The target is a YjzC family protein from Planctomycetia, or possibly one domain of it: MSTSTQVRIHTGQPCPASGIYRFDGYLDGTIYPSPLPGEREVALSRPNIAPPIRSANKGCFWLLVRPS

The starting binder is a nanobody (VHH): QVQLQESGGGLVQAGGSLRLSCAASGRTEDLFLMGWFRQAPGKEREFVTAILWSSGRTNYADSVKGRFTISRDNAKNTAYLQMNSLKPEDTAVYYCAGEPGFSRPDGDDIDYWGQGTQVTVSS

Computed backbone of the complex, before any changes:
């Protein structure tokens, strides 16, 4: 785990825990342009690779908000 | 629908400070991102700053980094813009903007905008 109690991963990283992940900013340090509404959360199963925001063609951080 | 109520602004001497507020009401559960854009006379509207509503992550235009700070109070659905070390080139109408959970900047959906507030920085 790269964090204490809050799981935060990035595009290209295998997810360490299954659940619903929420967009938490782009890898380049920006948060704009906004992801499409359908891209703002993603369901990942361990160890699926975290995706980019495809509408922006940019990698991003993902924050685990609802473990499964 | 989300309604944005802006406050703050005015005239200030170079080197001074102002604080802008933007209170959201209505269907605020759909808010994803809030921020400010500005438009100076004869120029295109430009991005100033934004904050992700859920996490508090922020983004600043290079021209304001280190001088402006955006913050939020989720309980009041209000964003704040602290503007320090103001320069004459910061003179503009500042627009609060909010994005709902289903809109894009380049999409067909309606973004939410405040009416704008004048900030004038005298030299």
């Amino acid at each position: 785990m790269s964090t204490s109690t809050q799981v935060r991963i990035h595009t290209g990283q295998p997810c360490p825990a299954s659940g619903i992940y929420r967009f938490d900013g782009y890898l380049d340090g920006t948060i704009y342009p906004s992801p499409l509404p359908g891209e703002r959360e993603v369901a990942l199963s361990r160890p699926n690779i975290a995706p980019p925001i495809r509408s922006a063609n940019k990698g991003c951080f993902w924050l685990l908000v609802r473990p499964s | 629908q989300v309604q944005l109520q802006e406050s703050g602004g005015g005239l200030v001497q170079a080197g001074g400070s102002l604080r802008l507020s933007c209170a959201a009401s209505g269907r605020t559960e759909d808010l994803f991102l809030m921020g400010w854009f500005r438009q100076a006379p004869g120029k295109e509207r430009e991005f100033v700053t934004a904050i992700l509503w859920s996490s508090g992550r922020t983004n600043y235009a290079d021209s304001v980094k280190g001088r402006f700070t955006i913050s939020r109070d989720n309980a009041k659905n209000t964003a704040y813009l602290q503007m320090n070390s103001l320069k004459p080139e910061d003179t503009a109408v500042y627009y609060c903007a909010g994005e709902p959970g289903f809109s894009r900047p380049d999409g067909d959906d309606i973004d939410y905008w405040g009416q704008g507030t004048q900030v004038t920085v005298s030299s």

The site takes in target strand residues R8, R22 to G25, E41, L63 and V65, loop residues G29 to Y32, S34 and P35, and helical residues P37 and R40. Numbering is sequential along each chain and follows no antibody scheme. All structures and outcomes here come from computation, not from experiment. Each design is compared with its parent, the best sequence so far, beginning with the starting nanobody, which cannot be placed on the target with confidence.

## Design 1: S54L

Binder S54 lies in CDR2 and, with the starting pose uncertain, has no known contacts. Were the binder to take on S54L, the predicted result would be an improvement in binding. The complex now has a defined pose, with the leucine resting against target L63. A nonpolar contact that serine could hardly supply plausibly helps anchor the loop. This design becomes the parent.

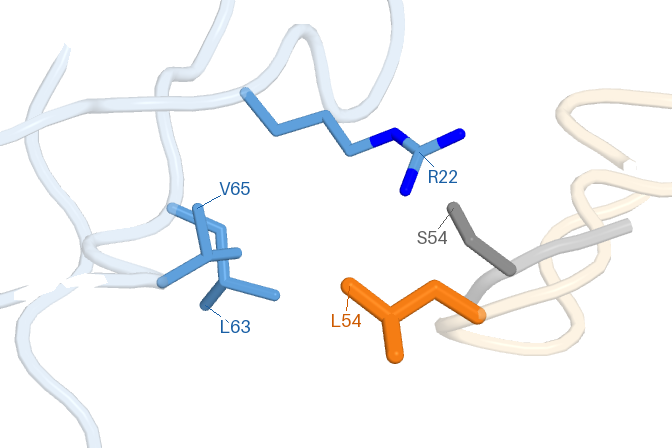
S54L is shown with target R22, L63 and V65, with the old side chain gray, the new one orange and target residues blue. Only one of the repeated predictions is pictured each time, with dashes for its possible hydrogen bonds; only those that persist from model to model count as bonds in the text.

## Design 2: R57K

Binder R57, in CDR2, lies against target D24 and forms a salt bridge with it, despite the like charge of target R8 nearby. With R57K installed, the binder is expected to prove inferior. Its placement becomes uncertain. Since lysine keeps the charge, the reach and flat guanidinium group of arginine probably matter too. The parent stands.

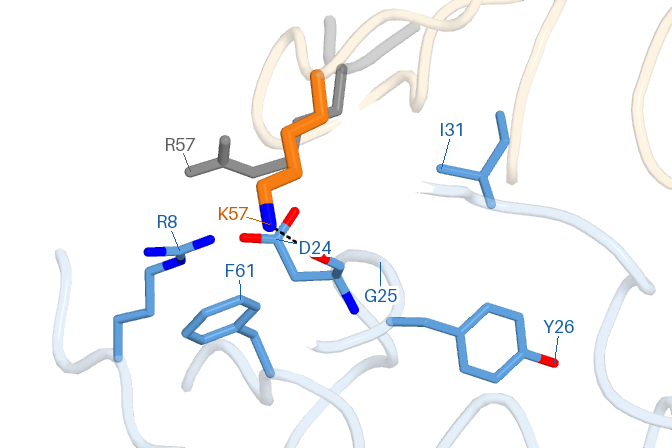
R57K is shown near target R8, D24 and I31.

## Design 3: I51K+L52T+D109F

In CDR2, binder I51 grazes target I31, while L52 nestles against target F23, D24 and I31. Binder D109, in CDR3, brushes target P37. For the I51K+L52T+D109F variant, predicted binding strength shrinks sharply. No reliable pose emerges, and the swaps are dropped. Shortening L52 may uncover a hydrophobic patch, though the other changes could also be responsible.

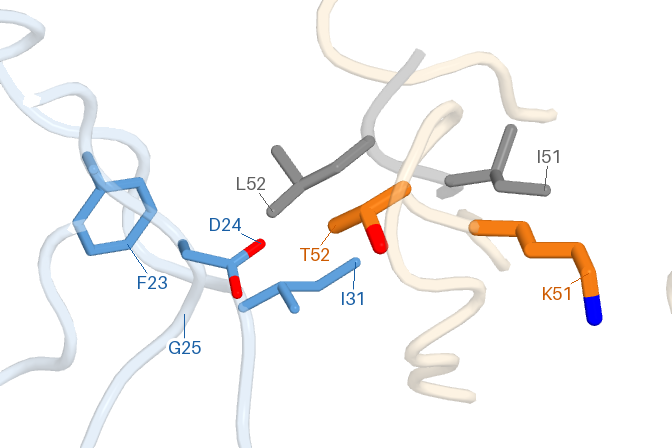
L52T and I51K are shown with target F23, D24, G25 and I31.

## Design 4: F32K+S55D+G101K

Binder F32, in CDR1, sits against target R22, F23 and R40. Binder S55, in CDR2, hydrogen-bonds to target D24, and G101, in CDR3, just reaches target R22. The computed effect of F32K+S55D+G101K is much lower affinity. The pose is unresolved and the parent stays. Repulsion is a plausible cause, since each new charge would face a like charge on the target.

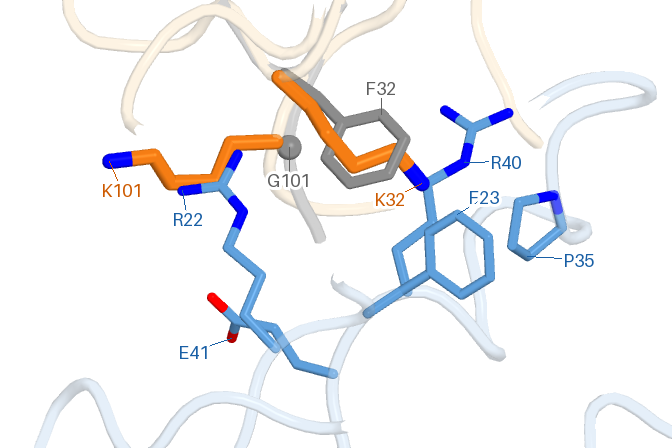
F32K and G101K, laid onto the parent's pose, are shown with target R22, F23, R40 and E41.

## Design 5: F32Y+P100K+D109E

These swaps alter binder F32, beside target R22, F23 and R40; P100, in CDR3, whose backbone hydrogen-bonds to target R40; and D109, at the fringe of target P37. Following F32Y+P100K+D109E, the modelled complex shows severely impaired binding. It lacks a dependable pose and is set aside. An added hydroxyl may fit poorly at position 32, or losing proline may loosen CDR3, but the effects cannot be separated.

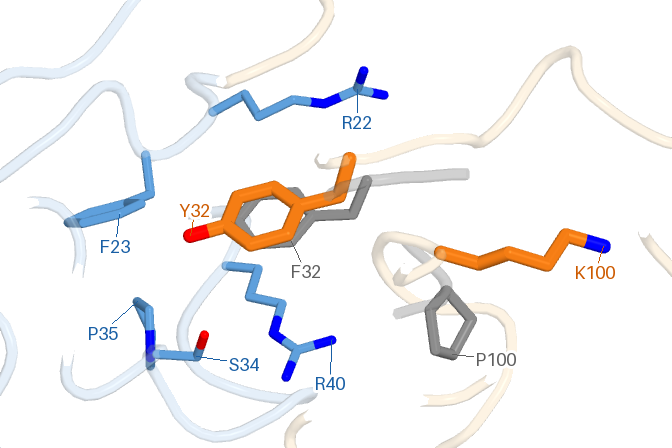
F32Y and P100K are shown with target R22, F23, P35 and R40.

## Design 6: F32L+G101D+F102I

Binder F32 contacts target R22, F23 and R40, G101 skims target R22, and F102, also in CDR3, leans on target E41. Were the binder to adopt F32L+G101D+F102I, the expected result would be a loss of binding. Its position is no longer clear, and the parent is retained. Branched side chains may cover these surfaces less well than flat rings, although the new aspartate could also clash in charge with target E41.

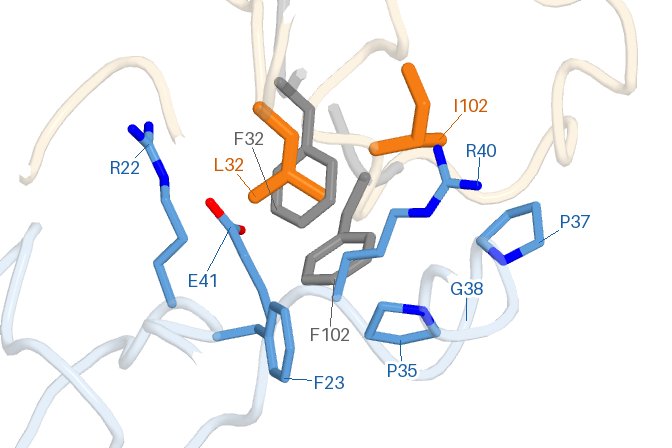
F32L and F102I are shown with target R22, F23, R40 and E41.

## Design 7: S55M

The small polar side chain of binder S55 makes a hydrogen bond to target D24. With S55M in place, the binder is predicted to be weaker. It has no settled pose and is discarded. Methionine is bulkier and cannot donate a side-chain hydrogen bond, so this lone swap suggests that serine's size, its hydroxyl or both suit the aspartate.

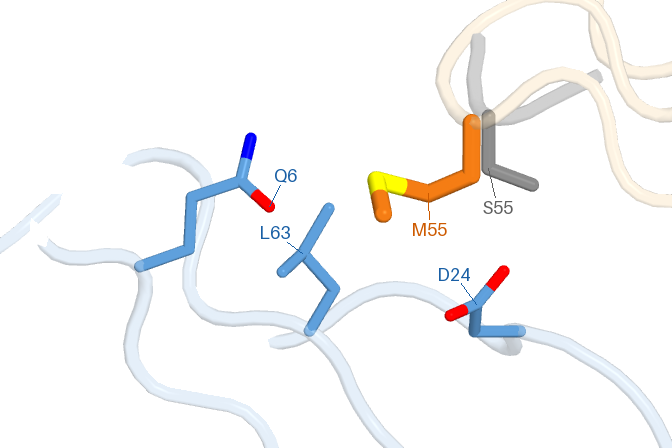
S55M is shown with target Q6, D24 and L63.

## Design 8: L33R+S55R

Binder L33, in CDR1, lightly touches target I31 and S34, while S55 bonds to target D24. For L33R+S55R, computed binding strength falls steeply. The binder cannot be placed reliably, so the parent remains. Arginine could in principle pair with target D24, but either long, charged side chain may be hard to accommodate here.

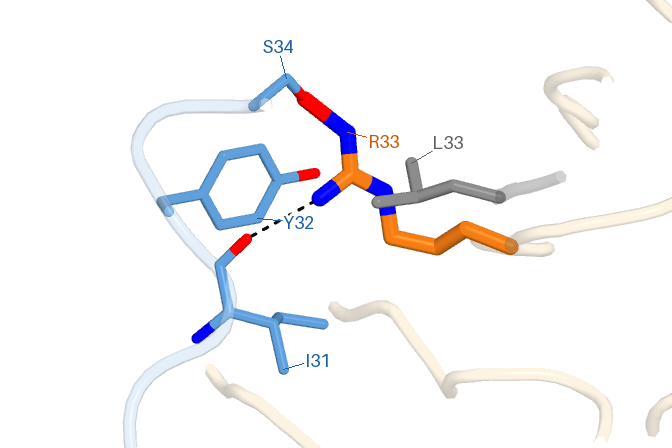
L33R is shown with target I31, Y32 and S34.

## Design 9: L33E+N59Y

Binder L33 has only glancing contact with target I31 and S34. Binder N59, in CDR2, rests on target T30 and I31 and hydrogen-bonds to the backbone of target I31 and Y32. The predicted effect of L33E+N59Y is to keep affinity about the same.

The pose shifts. Binder E33 now lies against target I31, Y59 covers target G29, T30 and I31, and L54 gains target V65. The backbone bonds from position 59 disappear, as do the contacts of binder framework residues F37 and F47 with target Y32 and the bond from binder E99 to target S34. New packing seems to offset these losses, and the parent is kept.

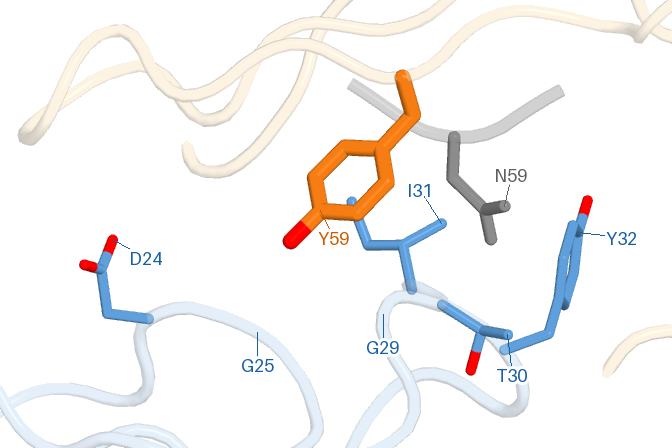
N59Y is shown with target G29, T30, I31 and Y32.

## Design 10: L33G+L52P

Both binder leucines meet target I31: L33 marginally, along with target S34, and L52 closely, along with target F23 and D24. Following L33G+L52P, the complex is predicted to bind far more weakly. No trustworthy pose is found, and neither swap is kept. Both remove nonpolar bulk around target I31, and proline may also distort CDR2.

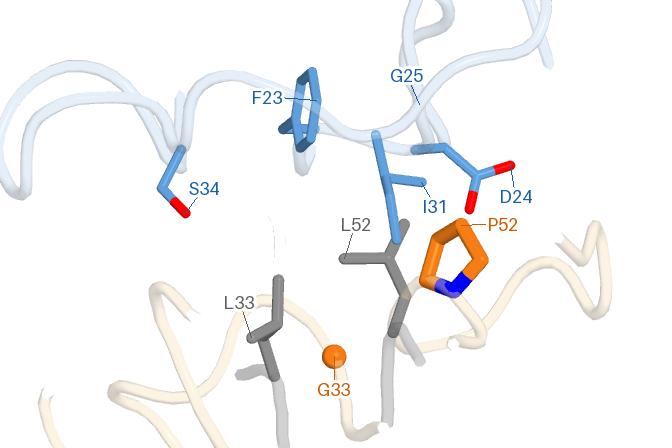
L52P and L33G are shown with target F23, D24, I31 and S34.

## Design 11: G101L+I110M

In CDR3, binder G101 makes slight contact with target R22, and I110 has no consistent partner. Were the binder to take on G101L+I110M, the predicted result would be a large improvement in binding. Binder L101 lies against target R22 and E41, while M110 still has no stable contact.

Leucine probably fills space along the aliphatic stems of these charged residues. The lysine and aspartate tried here earlier are less suited to that role, but no design isolates position 101, and methionine may contribute. Both swaps enter the parent.

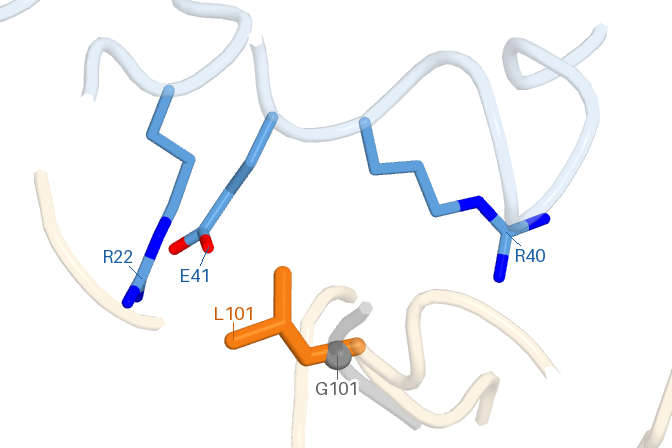
G101L is shown with target R22, R40 and E41.

## Design 12: P100R+P105K+G107S

Of these CDR3 residues, binder P100 bonds through its backbone to target R40, while P105 and G107 make no lasting target contact. With P100R+P105K+G107S installed, the binder is expected to prove superior. Binder R100 keeps the backbone bond, and K105 and S107 have no steady partners, so the contacts do not explain the gain. Neither proline nor the absence of a positive charge is evidently required at position 100, which makes P100K a less likely culprit in design 5. All three swaps are carried forward.

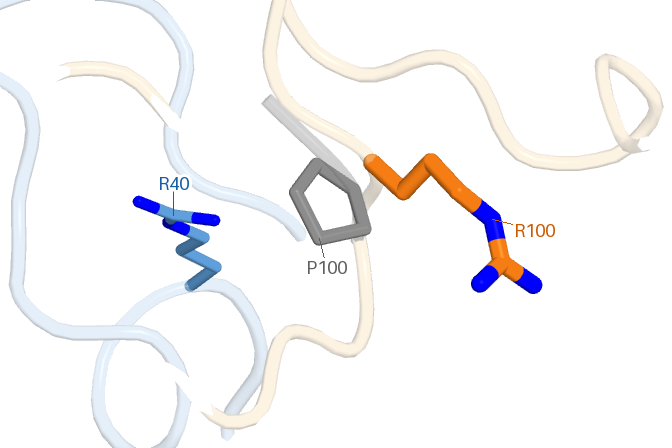
P100R is shown with target R40.

## Design 13: L52K+F102L

Binder L52 sits against target F23, D24 and I31, while F102 in this parent only grazes target E41. For the L52K+F102L variant, predicted binding strength shrinks greatly. The pose becomes indeterminate and the parent stands. Burying a charge beside target F23 and I31 is the likelier problem, though F102L is not tested alone.

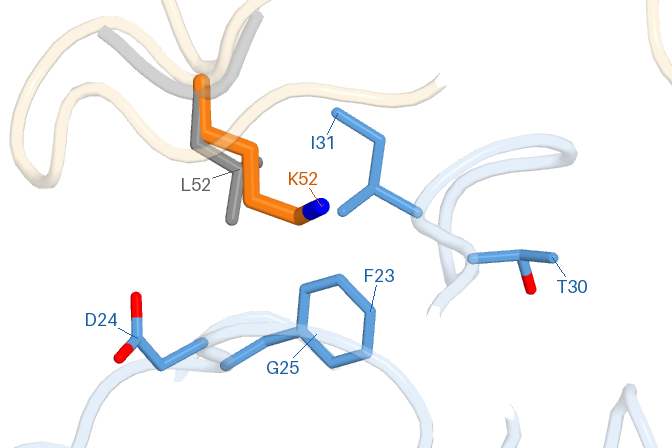
L52K, laid onto the parent's pose, is shown with target F23, D24 and I31.

## Design 14: F32I+S55L+N59W

Binder F32 now contacts target F23, P35 and R40. Binder S55 bonds to target D24, and N59 lies on target T30 and I31, bonding to the backbone of target I31 and Y32. The modelled effect of F32I+S55L+N59W is much lower affinity. No clear pose survives, and the design is dropped. Giving up a ring and two hydrogen-bonding side chains at once may cost more than added bulk can repay.

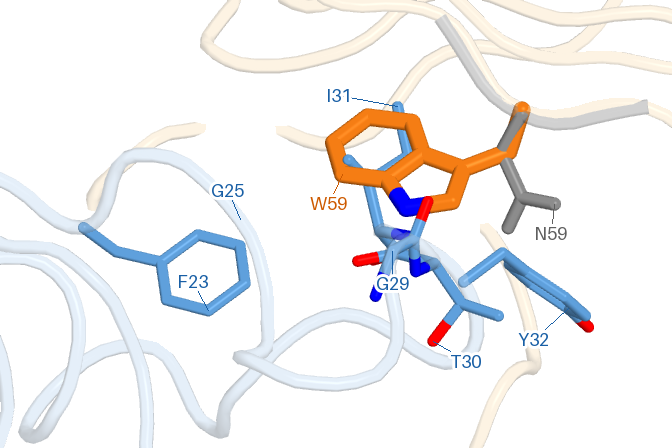
N59W, laid onto the parent's pose, is shown with target G29, T30, I31 and Y32.

## Design 15: A50S+N59Y+E99D

Binder A50, in CDR2, abuts target I31, and N59 holds the target loop from T30 to Y32. Binder E99, in CDR3, hydrogen-bonds to target S34 and forms a salt bridge with target R40. Following A50S+N59Y+E99D, the complex shows greatly impaired binding in the prediction.

Binder S50 only brushes target I31 and Y32, and Y59 again trades backbone bonds for packing on target G29 to I31. The shorter D99 keeps the salt bridge but loses target S34. Binder F32 also loses target P35, and L52 loses target F23. Because N59Y is tolerated in design 9, the other swaps or the changed background may account for the decline. The parent is unchanged.

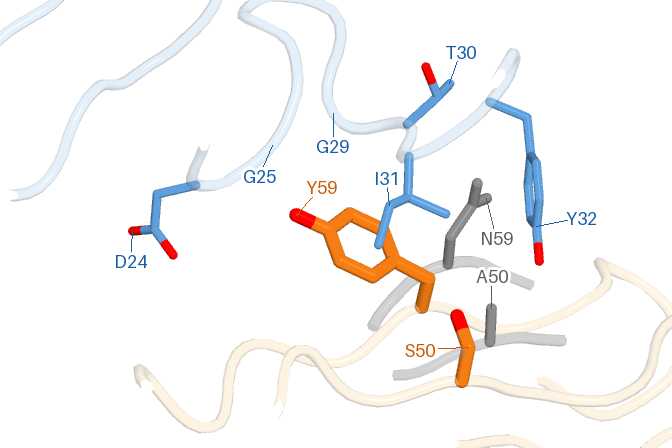
N59Y and A50S are shown with target G29, T30, I31 and Y32.

## Design 16: L52G+R57I+N59K

Within CDR2, binder L52 covers target F23, D24 and I31, R57 pairs with target D24, and N59 bonds to the target backbone at I31 and Y32. Were the binder to acquire L52G+R57I+N59K, the expected result would be a heavy loss of binding. Its placement is uncertain, probably because packing, a salt bridge and hydrogen bonds are disrupted together. None of the swaps is kept.

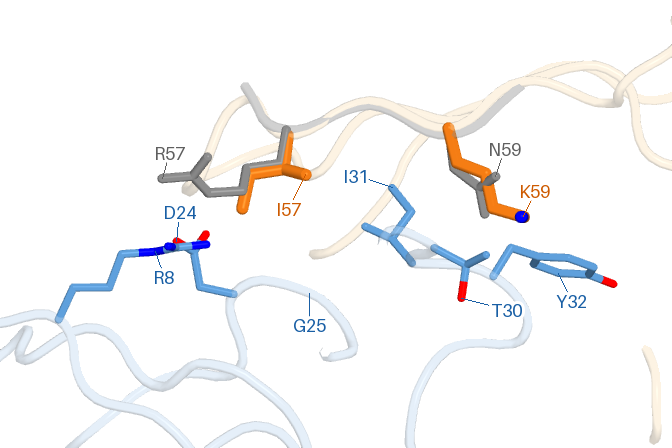
N59K and R57I, laid onto the parent's pose, are shown with target D24, T30, I31 and Y32.

## Design 17: L33V+S55R

Binder L33 now rests against target I31, and S55 retains its bond to target D24. With L33V+S55R installed, the binder is predicted to be far inferior. Binder V33 has no steady contact. Binder R55 lies against target D24 and L63 and forms a salt bridge with that aspartate, but approaches the like-charged target R8. Binder R57 exchanges its own salt bridge for a bond to the backbone of target D24, and binder F37 loses target Y32. The new arginine thus seems to displace an existing interaction while valine gives up packing, and the parent stays.

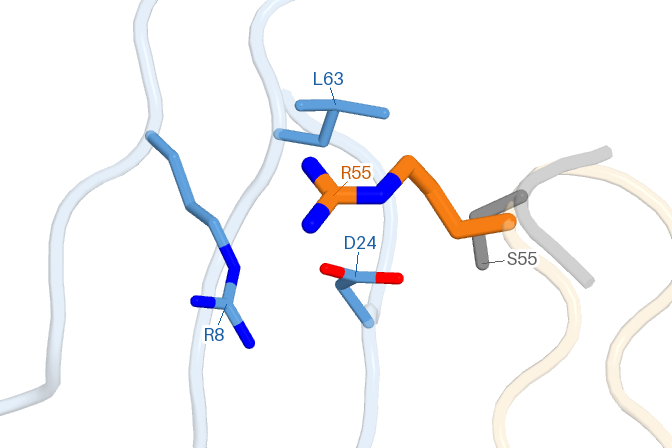
S55R is shown with target R8, D24 and L63.

## What the predictions favor

The best design overall is design 12, which carries S54L+P100R+G101L+P105K+G107S+I110M and is predicted to bind far better than the start, with a confidently modelled interface.

Its sequence is: QVQLQESGGGLVQAGGSLRLSCAASGRTEDLFLMGWFRQAPGKEREFVTAILWLSGRTNYADSVKGRFTISRDNAKNTAYLQMNSLKPEDTAVYYCAGERLFSRKDSDDMDYWGQGTQVTVSS

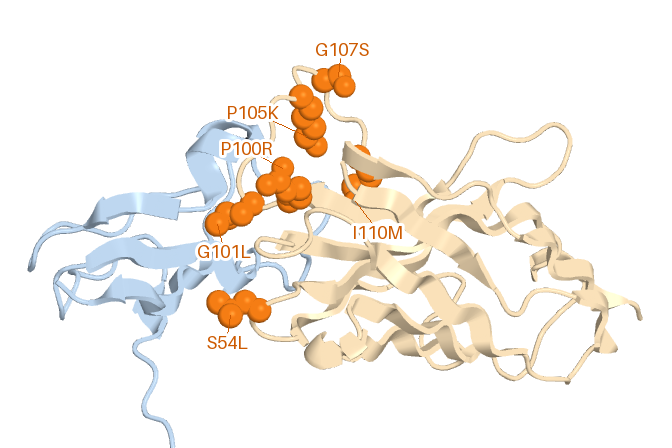
The final complex is shown with the target pale blue, the binder pale orange and side chains that differ from the start as orange spheres.

The predictions favor nonpolar cover for the target's exposed hydrophobic residues. Binder L33, A50 and L52 surround target I31, binder F32 and L52 meet target F23, and binder F37, F47 and, in the final model, M110 contact target Y32. Leucine also suits binder positions 54 and 101, where it ends up against target R22, with L101 extending to target R40 and E41. Only S54L is shown to help on its own.

The favored polar contacts depend on fit as well as charge. Target D24 takes a small hydroxyl from binder position 55 and an arginine from 57. Target S34 and R40 are both reached by glutamate at binder position 99, and the backbone at 100 also bonds to that arginine. Asparagine at binder position 59 engages the target's loop backbone, although tyrosine is tolerated in one shifted pose.

The predictions disfavor lysine at binder position 57 and bulk or charge at 55. Every design that replaces binder F32 or L52 also fares worse, always alongside other swaps, so the cautious choice is to keep both and to avoid charges on the surface they cover.